# Designing a nanobody against AP complex subunit sigma

The target is AP complex subunit sigma: MIKEILIFNNHGKPRLSKFYQPYSEDTQQEIIRETFHLVSKRDENVCNFLEGGLLIGGFDNKLIYRHYTTLYFVFCVDSSESELGILDLIQVFVETLDKCFENVCELDLIFHVDKVHSILAEIVMGGMVLETNMNEIVTQIDAQNKLEKSEV

The starting nanobody, numbered sequentially like the target: QVQLQESGGGLVQAGGSLRLSCAASGTISSFYFTGWYRQAPGKERELVAGILNNGKTFYADSVKGRFTISRDNAKNTVYLQMNSLKPEDTAVYYCAVALNRRRSPVDDPDYWGQGTQVTVSS

Predicted starting complex, target first:
């Protein structure tokens, strides 16, 4: 199960935060801060897998992430999720964003965060992976965009 | 070292227009991002409009449809055309640049201008 999905810039500013667990806002902010602290200190040549430790729901949780130039994409998951499976899912998510925004950048996440959440919702719902095939994901996104335009 | 100079600010009545200019000492077409920010008294500085090196533009919701950012590479200048001005647009306006994509346009531009005051009276 995916517990949360976080996107940070290189300074630790959140650009997206999605929690699939009912945390208080104070707890969410603590998780955001501690997650960036953990992922930003790692050597870029080290494995993109961390166990959650004392700060993020105990030793059963994992932080799985990719760093794309200026952005960290971080998935916190339980032990039921495959590390390689989540790394592939991160790549699918980033490629989907890149296709939808035509060379996705940090500004797209800031200025169109509602669209980013809509795209994520085609991939993950309630912490469960819905779809991993990029063509199917893009098809669902295009179908949703046509419905929104027809209501104009 | 890049120097940025804003101009075109001033006092204008509500509904009026102003055009801000940001002149750069470097080659502006080689910058990854150029943006206009504003800061009203007692508020945080906010990005209101930006342009990437590939021509892609961004606008804050509060200025969409009223403000237009543009770039003139021959004059090495970025403009902000501000139409239908409101008293809420009153602020010091800053130009800033990020030289490459390793910088955050919102949080970590490389160079800032000195700012130009825009005052919109009712």
């Amino acid at each position: 199960m995916i517990k949360e999905i976080l996107i940070f810039n290189n300074h630790g500013k959140p650009r997206l935060s999605k929690f699939y667990q009912p945390y208080s806002e104070d707890t969410q902010q603590e998780i955001i801060r501690e997650t960036f602290h953990l992922v930003s200190k790692r050597d870029e040549n080290v494995c993109n897998f961390l166990e959650g430790g004392l700060l993020i729901g105990g030793f059963d949780n994992k932080l799985i992430y990719r760093h794309y130039t200026t952005l960290y994409f971080v998935f916190c998951v339980d032990s039921s999720e495959s590390e390689l499976g989540i790394l592939d899912l991160i790549q699918v998510f980033v490629e989907t964003l890149d296709k939808c925004f035509e060379n996705v950048c940090e500004l797209d996440l800031i200025f169109h965060v509602d669209k980013v959440h809509s795209i994520l919702a085609e991939i993950v719902m309630g912490g469960m992976v819905l779809e991993t095939n990029m063509n199917e994901i893009v098809t669902q996104i295009d179908a949703q965009n046509k419905l929104e335009k027809s209501e104009v | 070292q890049v120097q940025l100079q804003e101009s075109g600010g001033g006092l204008v009545q509500a509904g009026g227009s102003l055009r801000l200019s940001c002149a750069a000492s470097g080659t502006i077409s080689s910058f990854y991002f150029t943006g206009w920010y504003r800061q009203a008294p007692g508020k945080e500085r906010e990005l209101v409009a930006g342009i990437l090196n590939n021509g892609k533009t961004f606008y804050a919701d509060s200025v969409k449809g009223r403000f237009t950012i543009s770039r003139d590479n021959a004059k090495n200048t970025v403009y902000l055309q501000m139409n239908s001005l409101k008293p809420e647009d009153t602020a010091v306006y800053y130009c800033a640049v990020a030289l490459n994509r390793r910088r955050s346009p919102v949080d970590d531009p490389d160079y800032w201008g000195q700012g130009t005051q825009v005052t919109v009276s009712s």

All structures and effects described here are computed predictions, not measurements, and real binding may differ.

## 1. Y32G/K56R/S104K

Predicted affinity after Y32G/K56R/S104K stands below that of the running best, the starting nanobody. In CDR2, R56 preserves the lysine's salt bridge to target D108 and hydrogen bond to the target's F101 backbone. G32 gives up a faint CDR1 contact with target C105. In CDR3, K104 loses serine's hydrogen bond to target E106, a plausible cost despite the complementary charge.

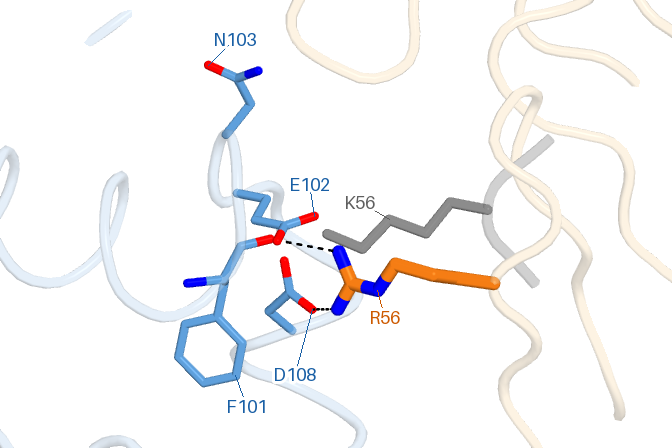
K56R near target F101 and D108, with the old side chain gray, the new one orange and target residues blue. Only one of the repeated predictions is pictured each time, with dashes for its possible hydrogen bonds; the discussion ignores those that don't recur across predictions.

## 2. K56P/S104D

For the K56P/S104D mutant, the predicted affinity declines. Proline can supply neither of K56's polar interactions, and D104 replaces a hydrogen bond with a negative charge beside the target's acidic E106. The pose shifts, pulling binder F58 off target L107 and D108, and framework residue L47 off target F111.

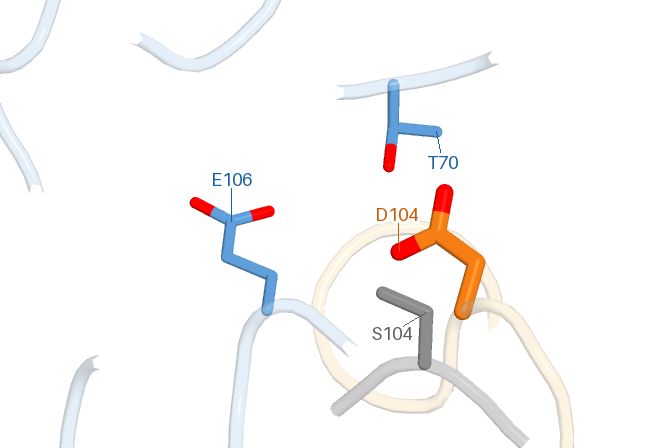
S104D near target T70 and E106, with the old binder laid onto the new pose.

## 3. F58L/S104N/D108Y

The F58L/S104N/D108Y mutant is expected to engage the target far less strongly than the running best. No reliable pose emerges, so only the old contacts offer clues. The F58 ring lay against target L107, D108 and F111, while binder S104 and D108 hydrogen-bonded to target E106 and H11. Disturbing them together may remove too much support.

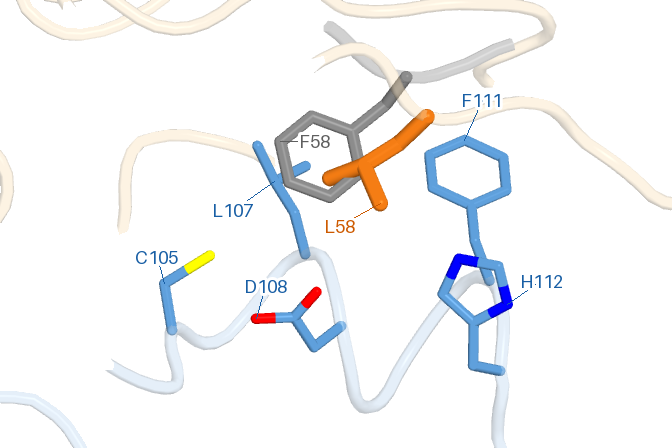
F58L beside target L107, D108 and F111.

## 4. F33L/Y59G/R102E

The modelled affinity conferred by F33L/Y59G/R102E trails that of the running best. The substituted sites change little: L33 still meets target L107, G59 grazes target F111, and E102 brushes target N10, T69 and T70. The cost may lie elsewhere in CDR3, where S104 loses its bond to target E106 and P105 leaves target L107.

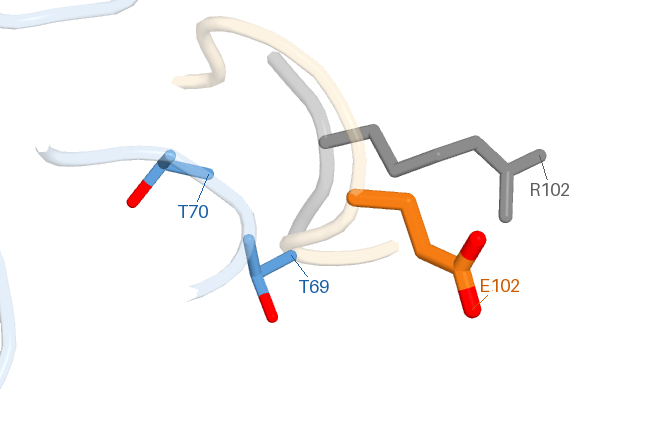
R102E near target T69 and T70.

## 5. K56N/Y59V/P105M

With K56N/Y59V/P105M, the binder is predicted to bind much less readily, and it has no dependable pose. Neutral asparagine cannot reproduce K56's salt bridge to target D108. Methionine replaces a rigid proline that rested on target L107, possibly loosening CDR3. Binder Y59 had only marginal contact with target F111.

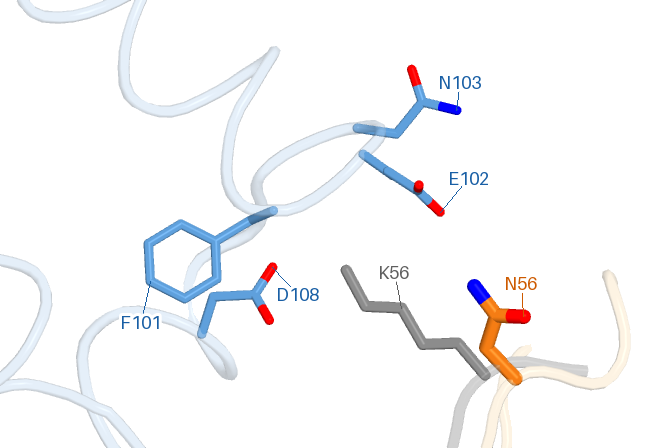
K56N near target F101 and D108, with the mutant laid onto the earlier design's pose.

## 6. F58Y/D107E

Predicted affinity after F58Y/D107E rises above that of the running best, and both substitutions carry forward. Y58 keeps the ring's contacts and adds a hydrogen bond to target D108, a natural partner for its hydroxyl. The longer E107 retains aspartate's salt bridge to target R15 and trades a hydrogen bond to target N9 for contact with H11 and K13. It also avoids target E106's like charge in this model. Either substitution could supply the gain.

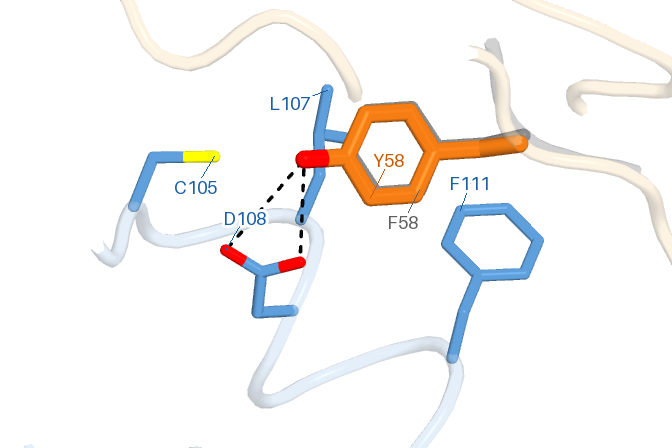
F58Y beside target L107, D108 and F111.

## 7. R101L/D108V

For the R101L/D108V mutant, the computed affinity drops sharply. L101 settles against target T70, which arginine only skimmed. However, V108 keeps little of aspartate's contact with target H11, and binder P105 leaves target L107. A branched, nonpolar side chain may suit the histidine poorly, though the lost arginine could also matter.

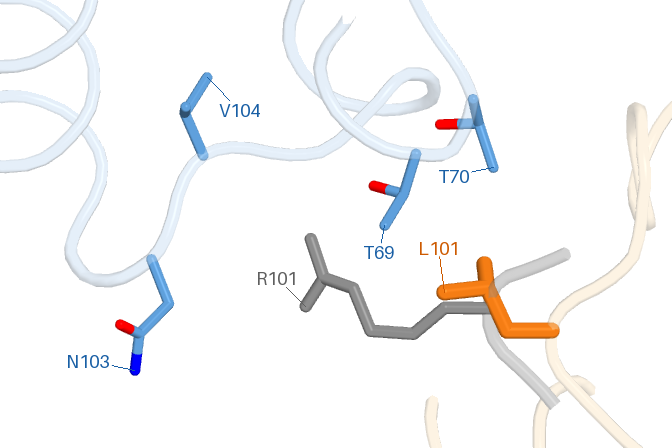
R101L near target T69, T70, N103 and V104.

## 8. L52H/Y58G

The L52H/Y58G mutant is predicted to engage the target far more weakly than the running best, with no credible pose. Glycine removes the ring that covered target L107 and F111, along with its hydrogen bond to target D108. Histidine puts a polar group where CDR2's L52 touched target L107. Both changes probably undermine the hydrophobic packing.

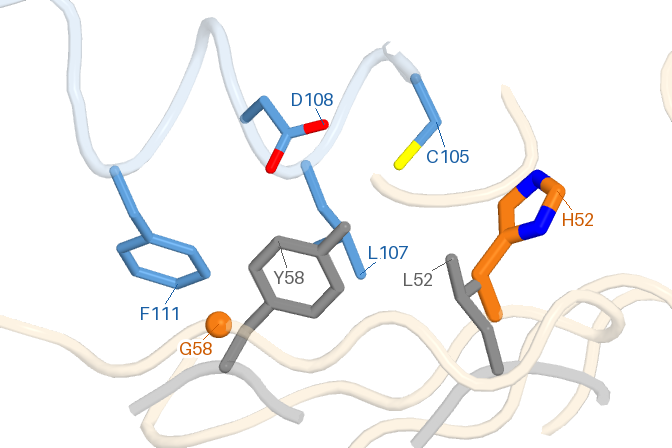
Y58G and L52H near target C105, L107, D108 and F111.

## 9. T34S/Y58F/E107D

The expected affinity conferred by T34S/Y58F/E107D falls short of the running best's. Binder position 34 makes no lasting target contact either way, and the other substitutions undo mutant 6. F58 loses the hydrogen bond to target D108, while D107 regains target N9 but again sits near E106's negative charge. This supports the Y58/E107 pair without separating their effects.

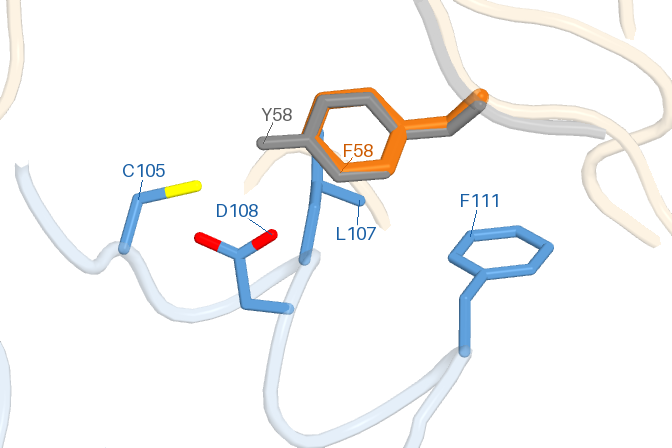
Y58F beside target C105, L107, D108 and F111.

## 10. Y58F/S104R

With Y58F/S104R, the binder is expected to bind much less readily, and its placement becomes uncertain. Both substitutions remove a hydroxyl that bonded to a target acid, D108 for tyrosine and E106 for serine. Since F58 allowed a pose in mutant 9, the bulky arginine is the likelier disruption.

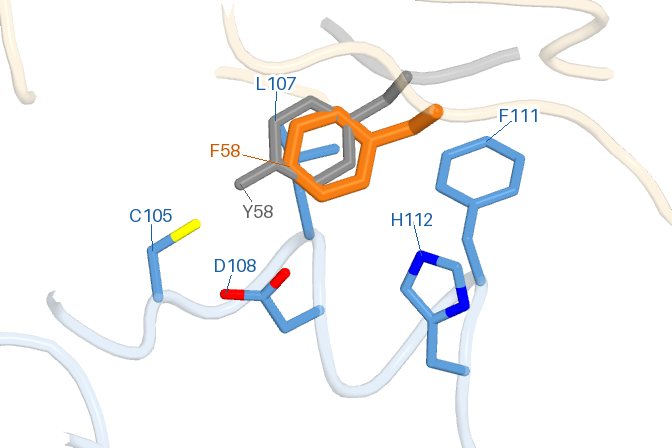
Y58F near target L107, D108, F111 and H112.

## 11. L52Y/V106D

Modelled affinity after L52Y/V106D stands far below that of the running best. Y52 adds contact with target C105 and a hydrogen bond to the target's L107 backbone. D106 abandons valine's hydrophobic contact with target I110 and pairs with target R15, close to the acidic E106. Binder E107 switches its salt bridge from target R15 to K13, suggesting that the neighboring acids compete.

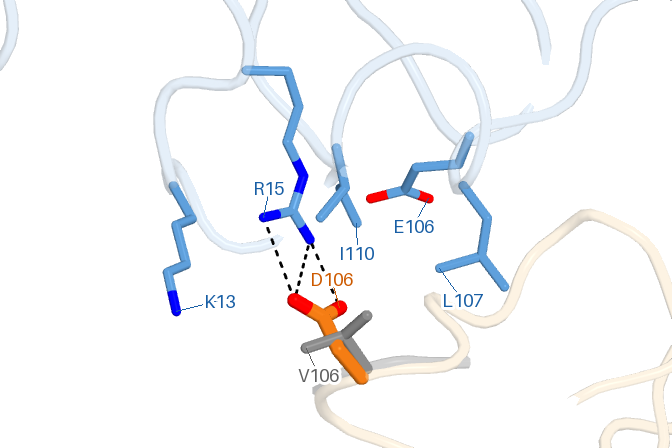
V106D among target K13, R15, E106 and I110.

## 12. K56W/Y58I

For the K56W/Y58I mutant, the predicted affinity declines steeply, leaving no trustworthy pose. K56 had bonded to the target backbone from F101 to N103, and both old side chains gripped target D108. Tryptophan lacks the charge and isoleucine lacks the ring and hydroxyl, which probably dismantles this CDR2 anchor.

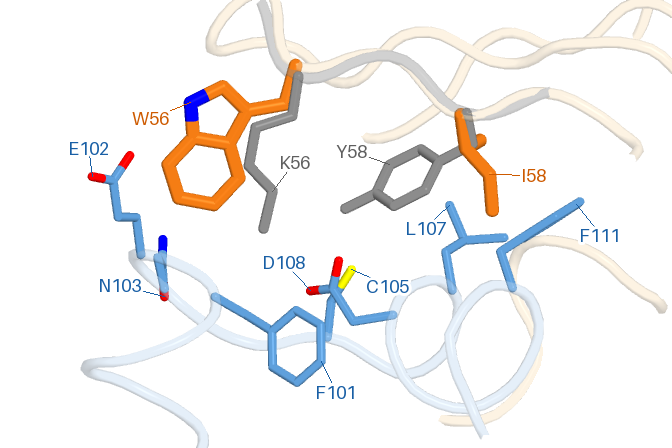
Y58I and K56W near target F101, L107, D108 and F111, with the mutant laid onto the earlier design's pose.

## 13. A98L/N100S/R102Y

The A98L/N100S/R102Y mutant is predicted to engage the target more strongly than the running best, and takes its place. Y102 lies against target T69, perhaps offering a better packing surface than the flexible arginine did. Binder E107 gains a hydrogen bond to target N9, although V106 eases off target I110. Binder positions 98 and 100 make no sustained target contact but might help shape CDR3.

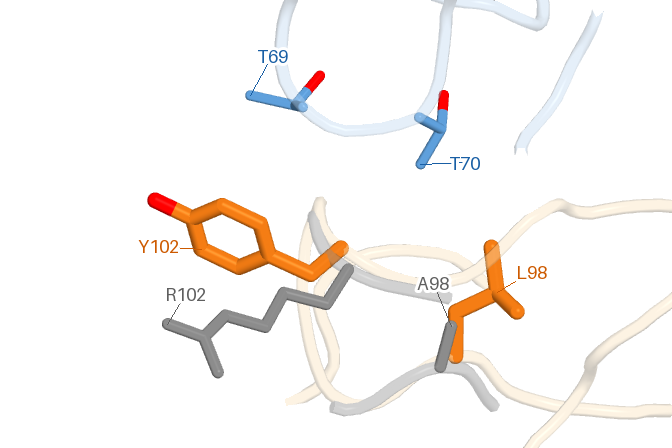
R102Y and A98L, with target T69 and T70.

## 14. F33A/N54S

The computed affinity conferred by F33A/N54S exceeds that of the running best, so both substitutions are kept. Alanine gives up F33's contact with target L107, and binder position 54 has no stable partner before or after. Binder Y58 now also reaches target H112. Removing bulk may let the binder seat differently, but the contacts do not clearly explain the gain.

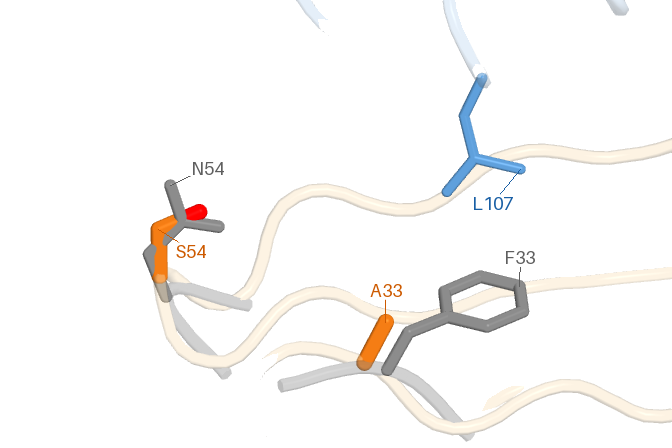
F33A and N54S, with target L107.

## 15. L52Y/Y59F

With L52Y/Y59F, the binder is predicted to bind far less readily. Y52 presses against target C105 and L107, which leucine now only brushed, while position 59 stays marginal to target F111. Binder Y58 loses target H112, and P105 loses target E106 and I110. Both L52Y mutants fare poorly, hinting that the large ring displaces more useful contacts.

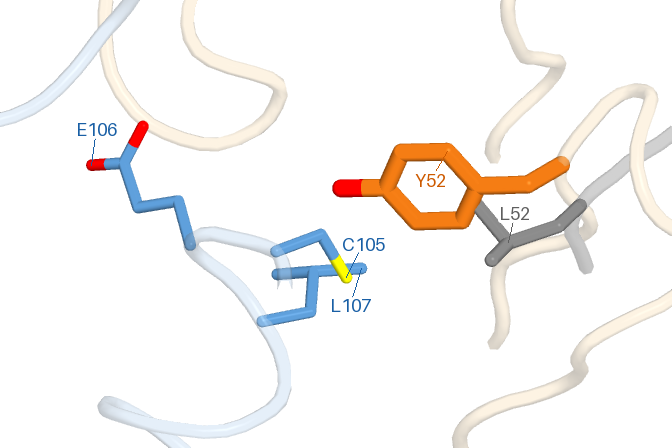
L52Y beside target C105, E106 and L107.

## 16. V106E/D108S

Predicted affinity after V106E/D108S is about level with that of the running best, which stays in place. E106 forms a salt bridge to target R15 and lies against target I110, improving on valine's slight contacts. Glutamate's extra length may permit what aspartate could not in mutant 11. S108 keeps contact with target H11 and hydrogen-bonds to it. The added interactions bring no clear net gain.

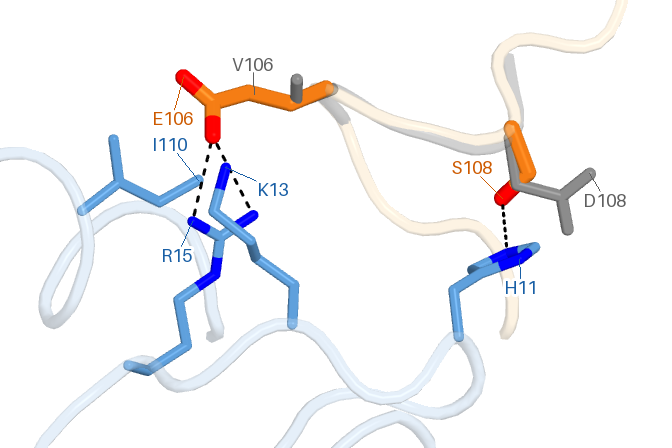
V106E and D108S near target H11, K13, R15 and I110.

## What this target wants

The best design is mutant 14, which carries F33A/N54S/F58Y/A98L/N100S/R102Y/D107E. It has a confidently modelled interface and is predicted to bind far better than the starting nanobody.

Its sequence is: QVQLQESGGGLVQAGGSLRLSCAASGTISSFYATGWYRQAPGKERELVAGILNSGKTYYADSVKGRFTISRDNAKNTVYLQMNSLKPEDTAVYYCAVLLSRYRSPVEDPDYWGQGTQVTVSS

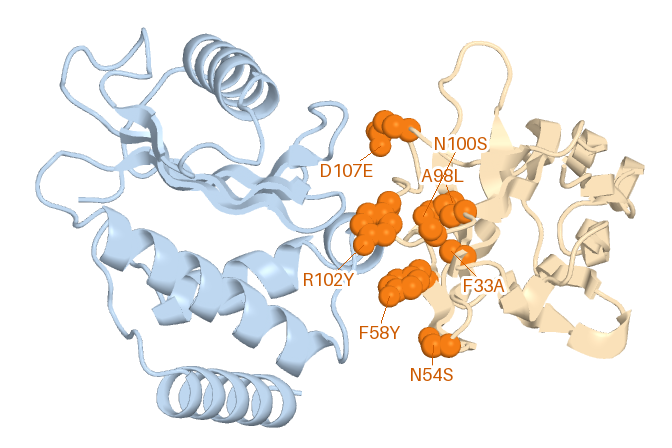
The final complex, with the target pale blue, the binder pale orange and side chains that differ from the start as orange spheres.

The predictions favor a CDR2 anchor: a positive side chain at binder position 56 for target D108 and the F101 backbone, and tyrosine at 58 to cover target L107, F111 and H112 while bonding to D108. Framework L47 adds hydrophobic contact with target F111.

In CDR3, they favor R101 and Y102 against target T69, a small hydrogen-bonding serine at 104 for target E106, and proline at 105 against target L107 and I110. Position 107 suits a glutamate that pairs with target R15 and reaches N9, H11 and K13. Position 108 appears to need a small polar side chain for target H11. Position 33 can do without its ring.

Designs fare worse when they lose the charge at 56 or the ring at 58, replace S104, or carry tyrosine at 52, aspartate at 106, or valine or tyrosine at 108. Every mutant combines substitutions, so these preferences remain inferences, and extra contacts alone do not guarantee better predicted binding.